Mutations of a minibinder designed against a thioredoxin family protein

The target was a thioredoxin family protein from an Actinomycetes bacterium.

Target sequence: MSTAPGRTVRVEILARRDCPSRDLAISLVDEAIFATGVPARVEMIDVVTEEQARRRRFLGSPSVRVDGRDVDPWADGRTDYSLSTRIYRTERGLAGGPDVGWIGAALVHAAELAAAGGT

Starting binder sequence: SRKMDPEEAFKAYKQFKKGEISFNVFVEKQLKNILGLSDEELENFKKYQLEFLLKNYDAETLDKIFDFLFEVRDLDLSKEEFIKRYRKLAKKL

A model of the two together, with the target as the first chain:
Amino acid sequence: MSTAPGRTVRVEILARRDCPSRDLAISLVDEAIFATGVPARVEMIDVVTEEQARRRRFLGSPSVRVDGRDVDPWADGRTDYSLSTRIYRTERGLAGGPDVGWIGAALVHAAELAAAGGT
Amino acid sequence: SRKMDPEEAFKAYKQFKKGEISFNVFVEKQLKNILGLSDEELENFKKYQLEFLLKNYDAETLDKIFDFLFEVRDLDLSKEEFIKRYRKLAKKL
Repeated sequence: MSTAPGRTVRVEILARRDCPSRDLAISLVDEAIFATGVPARVEMIDVVTEEQARRRRFLGSPSVRVDGRDVDPWADGRTDYSLSTRIYRTERGLAGGPDVGWIGAALVHAAELAAAGGT
Repeated sequence: SRKMDPEEAFKAYKQFKKGEISFNVFVEKQLKNILGLSDEELENFKKYQLEFLLKNYDAETLDKIFDFLFEVRDLDLSKEEFIKRYRKLAKKL
């Protein structure tokens, strides 16, 4: 089923400048976009200082957000912002980035909201 | 220097639960304590992240450590409860 034309879902990849998992996060996002077919705009955001980490609500490097929400299902309610390394525990084991399935689910959910005319 | 010091481990846990440090910083401190990392090795973990761990430690050891870390993240343990779980981890390693 084709989605209605309209809003492009926003994906943000946040990472410290020298994050070795930056390319992994990009690849996971690209894979999720391809698998879901959801049109998405991807933005890279460098987080350099602890002040920036606090202001951007950064949960560690790398982070992935879809329409402003972290894709990690266990991130809701976390406020422990810091310029730090984020190790992910996924069904596939330890990882340097979020699970591709989490990103995919977030994309589909965002597309459903956009198609329903959610403003 | 002593690795797997339960008093030092609980101090970091309390700091995390009080909101003085993030979970990710708590993980750094626990990895230093559990694995006995030198300051240089801890800096290598910060720089190379998960790749450092996978290069230097087997997957079973890392799984046991991170099982513990993620479990205690979601709990609010007393000192006695935390140290009991920490000692159980130490026996598995």

All structures and rankings described here were computed, and none reflects a measurement of binding.

(1) The first variant carried D63E. Asp63, in helix 5 of the binder, made only marginal contact with target Leu94. The variant ranked about level with the starting design, which remained the incumbent. Glu63 grazed the same leucine. The mutation kept the negative charge and added a methylene group, which apparently mattered little at the edge of the interface.

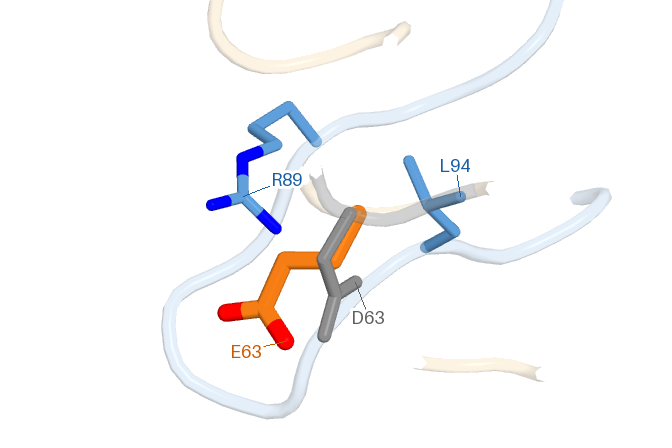
Close-up of D63E with target Arg89 and Leu94, showing the old side chain in gray, the new one in orange and the target residues in blue. Dashes in these pictures mark polar contacts in a single prediction; a bond that most other predictions lack is treated as absent in the text.

(2) D67S replaced the helix 5 aspartate that formed a salt bridge with target Arg89. The ranking was essentially unchanged, and the mutation was not retained. Ser67 made a hydrogen bond to the same arginine, suggesting that a small, neutral polar partner could stand in for the charge pair.

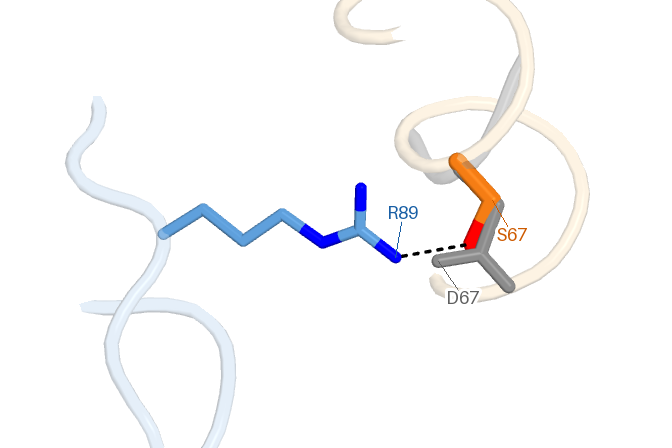
Close-up of D67S with target Arg89.

(3) S1G altered the binder's N-terminal residue, which had no persistent contact with the target. This variant ranked alongside the incumbent and did not replace it. Gly1 was likewise uninvolved in the interface, so removing the side chain probably left the meeting surfaces as they were.

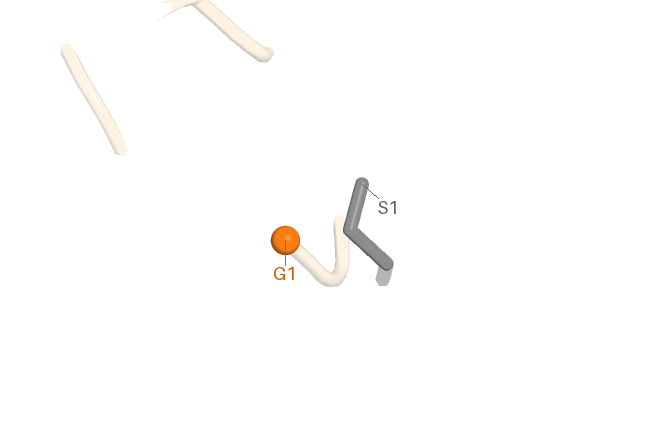
Close-up of S1G, with no target residue near enough to be drawn.

(4) Q49W was made in the loop between binder helices 3 and 4, where Gln49 lay against target Pro20 and Thr85 and hydrogen-bonded to the threonine. The variant ranked far lower and was discarded. Trp49 touched target Thr85, Ile87, Ala95 and Gly96, but the Pro20 contact and the hydrogen bond were gone. The bonds from binder Asn24 to the target Thr85 backbone and from the binder Lys46 backbone to target Arg16 also disappeared. The large, rigid indole may have found room only by disturbing the fit of its neighbours.

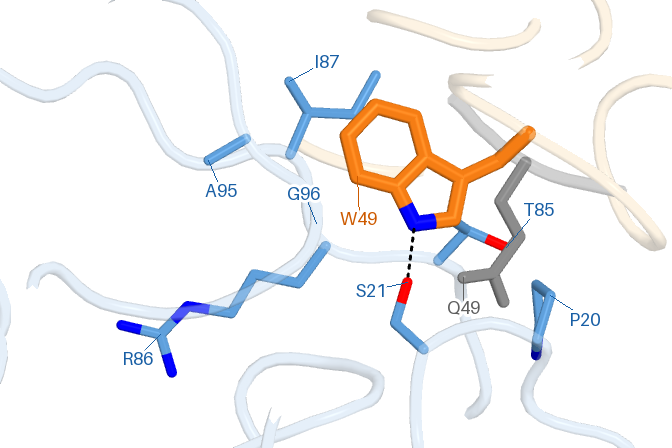
Close-up of Q49W with target residues including Pro20, Thr85, Ile87, Ala95 and Gly96.

(5) In F23K, lysine replaced a helix 2 phenylalanine whose backbone was hydrogen-bonded to target Asp80. The ranking fell far below that of the incumbent, which was kept. The complex could not be modelled reliably, so no contacts could be assigned to Lys23. Since lysine offers the same backbone groups, the original bond does not explain the result. The aromatic ring may have helped to hold this part of the binder in shape.

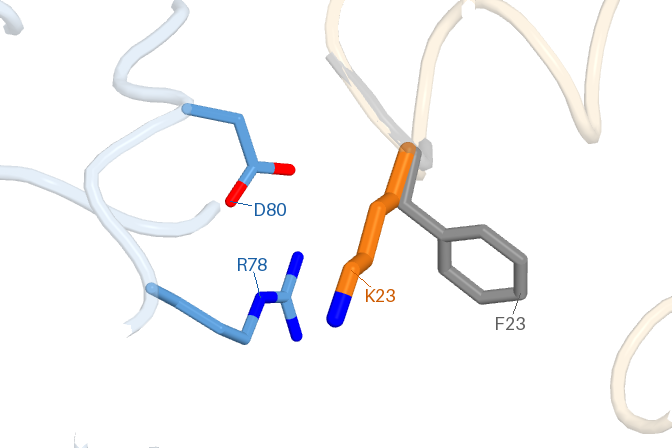
Close-up of F23K with target Arg78 and Asp80.

(6) D67W returned to the binder aspartate that paired with target Arg89. This variant ranked lower and was set aside. Trp67 rested against the arginine without a salt bridge or hydrogen bond, while binder Asn24 gained contact with target Arg86. Aromatic rings can stack favorably on arginine, but the comparison with aspartate and serine suggested that this position was better served by a small side chain able to accept a hydrogen bond.

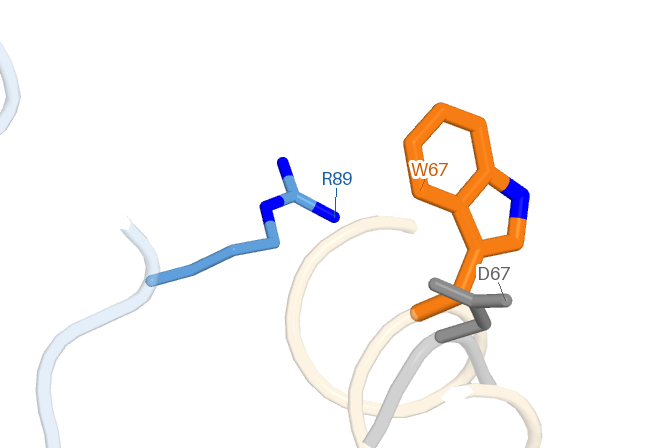
Close-up of D67W with target Arg89.

(7) E28L changed a helix 2 glutamate that only brushed target Ser84 and Thr85. The incumbent ranked higher than the variant and stayed in place. Leu28 made no lasting contact with the target, although binder Asn24 again reached target Arg86. These small differences did not clearly explain the decline. One possibility was that an acidic side chain suited the polar, arginine-rich surroundings better than a hydrophobic one.

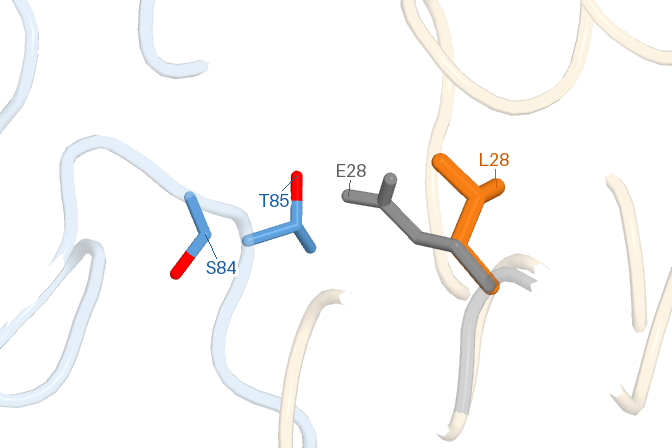
Close-up of E28L with target Ser84 and Thr85.

(8) R73I exchanged a helix 5 arginine that sat near another positive side chain, target Arg78. The variant ranked far lower and was not carried forward. Ile73 made contact with target Trp74, and the two positive charges no longer faced each other. Both changes would ordinarily seem favorable, so the contacts did not account for the outcome. The arginine may have had a structural role that a shorter, β-branched residue could not fill.

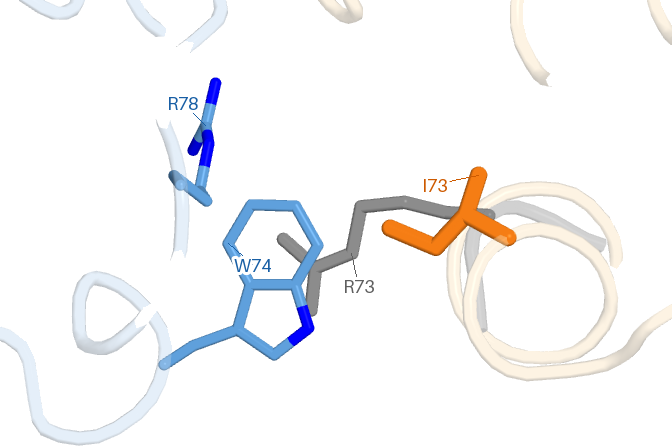
Close-up of R73I with target Trp74 and Arg78.

(9) L50Y was introduced in helix 4, where Leu50 sat against a hydrophobic patch formed by target Ile87, Leu94 and Ala95. A much lower ranking followed, and leucine was kept. Tyr50 preserved those contacts, extended to target Gly96 and hydrogen-bonded to the backbone of Leu94 and Ala95. The added interactions therefore gave no warning of the result. A compact aliphatic side chain may have fitted the patch more comfortably than a long aromatic one with a polar tip.

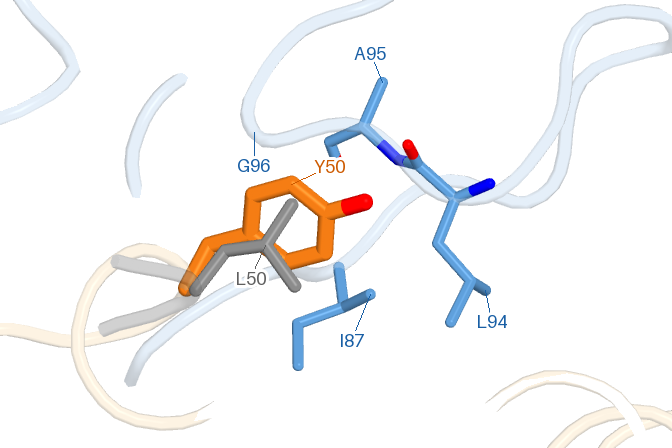
Close-up of L50Y with target Ile87, Leu94, Ala95 and Gly96.

(10) F70T replaced the helix 5 phenylalanine that lay against target Arg89. It ranked lower, leaving the incumbent unchanged. Thr70 still touched the arginine and formed a hydrogen bond with it, and binder Phe66 gained both contact and a backbone hydrogen bond with the same residue. These gains apparently did not make up for the ring, whose broad face can support an arginine side chain and engage its positive charge.

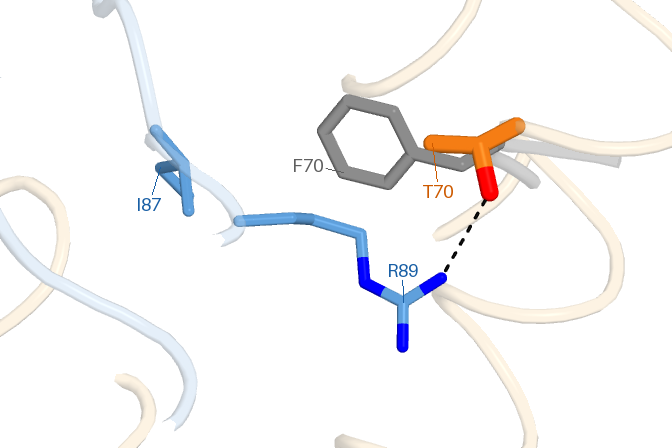
Close-up of F70T with target Ile87 and Arg89.

(11) S22N affected the loop residue just before binder helix 2. Ser22 touched target Asp80 and hydrogen-bonded to target Ser82. The variant ranked far below the incumbent and was dropped. Asn22 kept both interactions and added a hydrogen bond to the Asp80 backbone, so no lost contact explained the decline. The larger amide may have fitted poorly between the two chains, or capped the start of the helix with a different geometry.

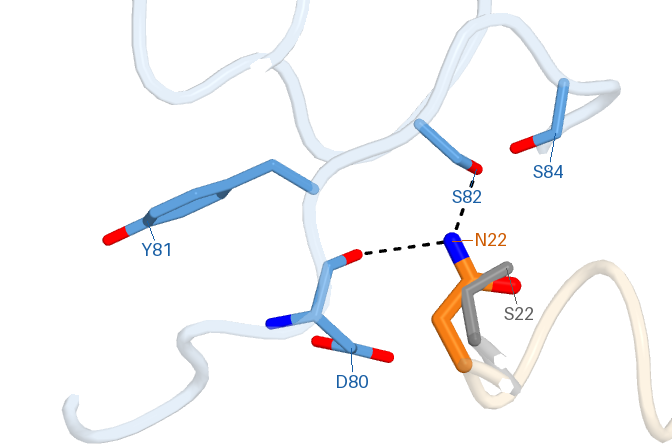
Close-up of S22N with target Asp80, Tyr81, Ser82 and Ser84.

(12) F45Y added a hydroxyl group to the helix 3 phenylalanine that contacted target Ile87. The variant ranked higher and became the incumbent. Tyr45 maintained the Ile87 contact and also reached target Thr85, without a hydrogen bond to either. The likely advantage was a modest extension of the ring toward a partly polar surface, with the existing hydrophobic contact preserved.

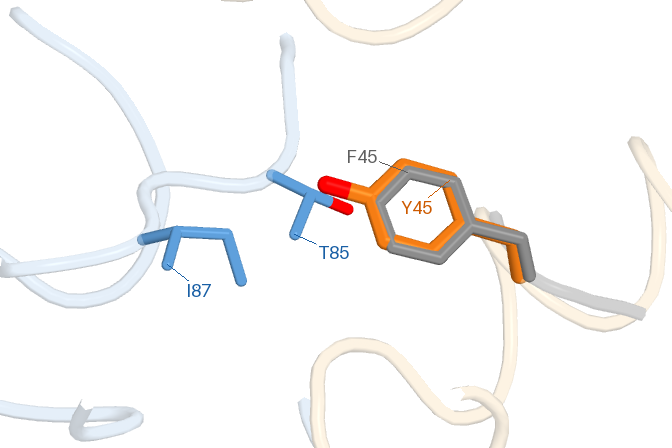
Close-up of F45Y with target Thr85 and Ile87.

(13) Q49G, made on the F45Y background, removed the loop side chain that lay against target Pro20 and Thr85. The ranking rose, and the design carrying F45Y+Q49G became the incumbent. Gly49 only skimmed target Thr85 and Ile87. Binder Asn24 lost its hydrogen bond to the Thr85 backbone, binder Tyr45 no longer touched Thr85, and binder Leu50 no longer touched Ile87. Taken with the tryptophan variant, this suggested that bulk was unwelcome at position 49, and that glycine let the loop settle closer or adopt a more favorable turn. It also showed that the Tyr45 contact with Thr85 was not essential to a higher ranking.

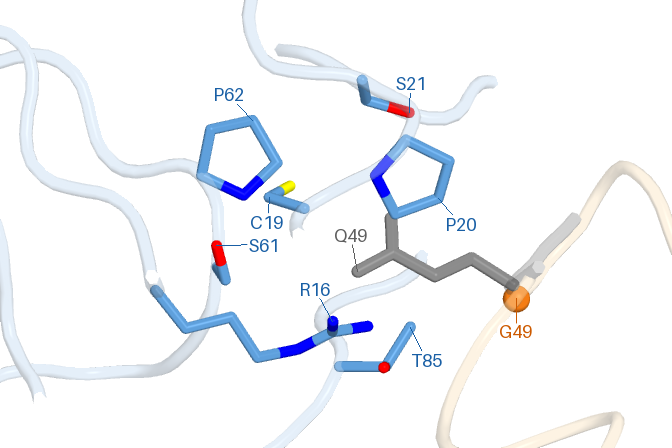
Close-up of Q49G with target residues including Arg16, Pro20, Ser21 and Thr85.

(14) F70L placed leucine at the helix 5 position where phenylalanine contacted target Arg89. Relative to the incumbent the variant ranked lower, and it was not adopted. Leu70 still lay against the arginine. Because neither polar threonine nor hydrophobic leucine matched phenylalanine, the flat aromatic ring itself was probably the useful feature, perhaps through a cation–π interaction.

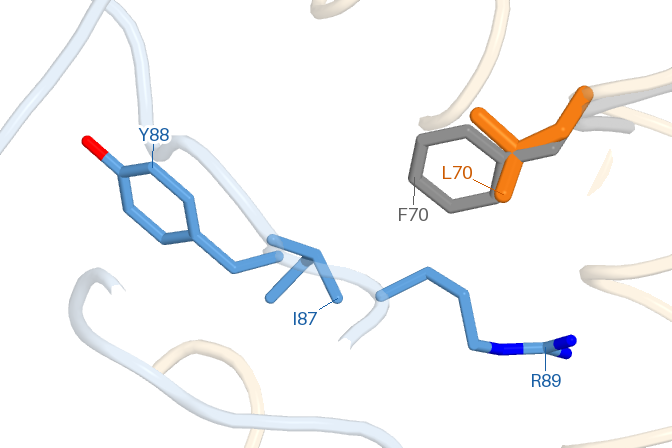
Close-up of F70L with target Ile87, Tyr88 and Arg89.

(15) F66H altered the helix 5 phenylalanine that contacted both Ile87 and Leu94 of the target. The incumbent ranked far higher and was retained. His66 touched Leu94 but no longer met Ile87. The smaller, more polar imidazole probably covered these aliphatic side chains poorly and was more costly to remove from water.

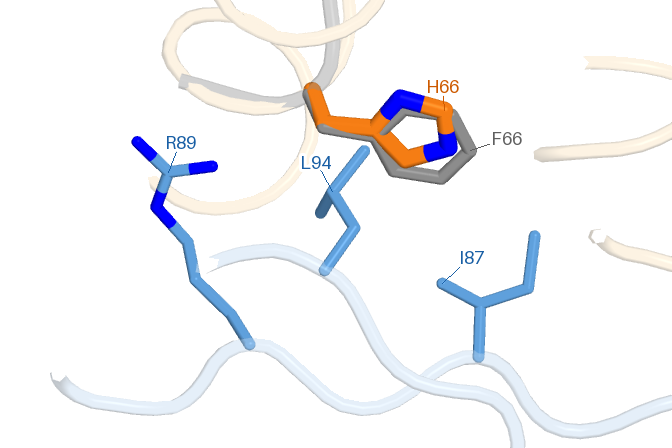
Close-up of F66H with target Ile87, Arg89 and Leu94.

(16) K47Q changed a helix 3 lysine whose backbone was hydrogen-bonded to target Arg16. The ranking hardly moved, and the incumbent stood. Gln47 kept the backbone bond and added side-chain hydrogen bonds to Arg16 and to the backbone of target Asp18. These may have been too exposed to offer much over bonds with water, leaving the shared backbone interaction as the relevant one.

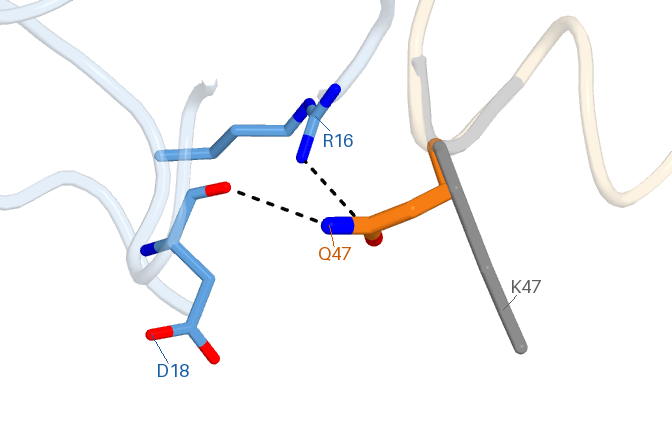
Close-up of K47Q with target Arg16 and Asp18.

(17) F66Y added a hydroxyl group to the binder ring that rested on target Ile87 and Leu94. This variant ranked lower and was not kept. Tyr66 retained both contacts, but binder Tyr45 lost its own contact with Ile87. The hydroxyl may have crowded that neighbour or sat unfavorably in a nonpolar environment. Together with the histidine variant, the result pointed to a preference for a fully hydrophobic ring at position 66.

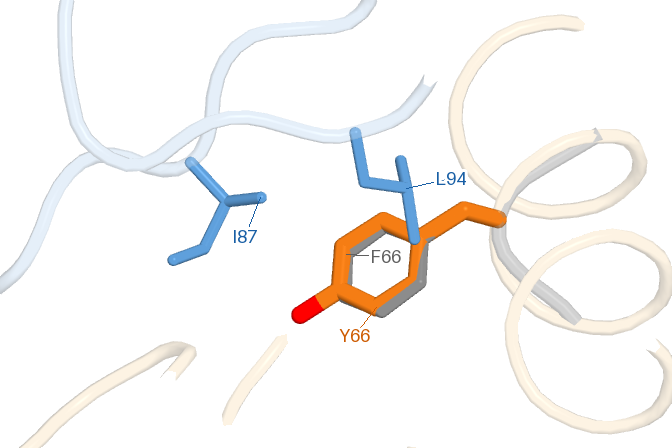
Close-up of F66Y with target Ile87 and Leu94.

The best design overall carried F45Y+Q49G. It ranked far higher than the starting design, and its interface was predicted with confidence.

Final binder sequence: SRKMDPEEAFKAYKQFKKGEISFNVFVEKQLKNILGLSDEELENYKKYGLEFLLKNYDAETLDKIFDFLFEVRDLDLSKEEFIKRYRKLAKKL

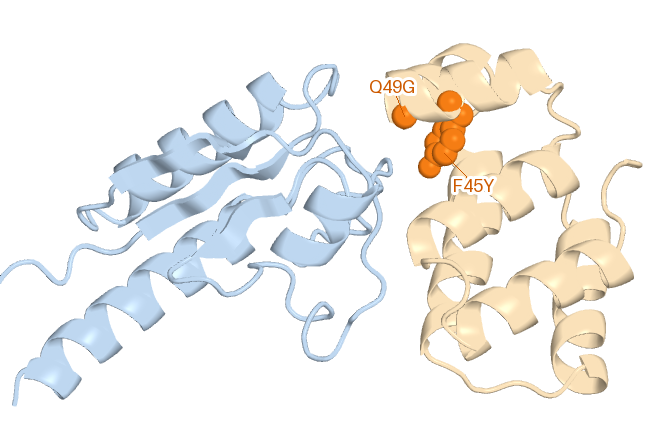
The whole final complex, with the target in pale blue, the binder in pale orange and the side chains that differ from the start as orange spheres.

The predictions favored a binder that covered the target's hydrophobic Ile87, Leu94 and Ala95 with closely fitting side chains: tyrosine at position 45, a compact leucine at 50 and a nonpolar phenylalanine at 66. Glycine was preferred at 49, in the loop facing target Thr85. Target Arg89 was best met by an aromatic ring at binder position 70 and a small polar partner at 67, either aspartate or serine.

The polar part of the modelled interface rested on binder Ser22 beside target Asp80 and Ser82, and on binder Asn24, which was never varied and bonded to target Ser84 and the Leu59 backbone. The binder's own backbone contributed bonds from position 23 to target Asp80, from 46 and 47 to target Arg16, and from 46 to target Thr85. The predictions also favored keeping binder Phe23, Glu28 and Arg73, although their contacts did not reveal why, while positions 1, 47 and 63 tolerated the changes tried. They disfavored extra bulk at 22, 49, 50 and 67, polar rings at 66, and loss of the ring at 70. Additional hydrogen bonds or contacts were not in themselves a guide to a higher ranking.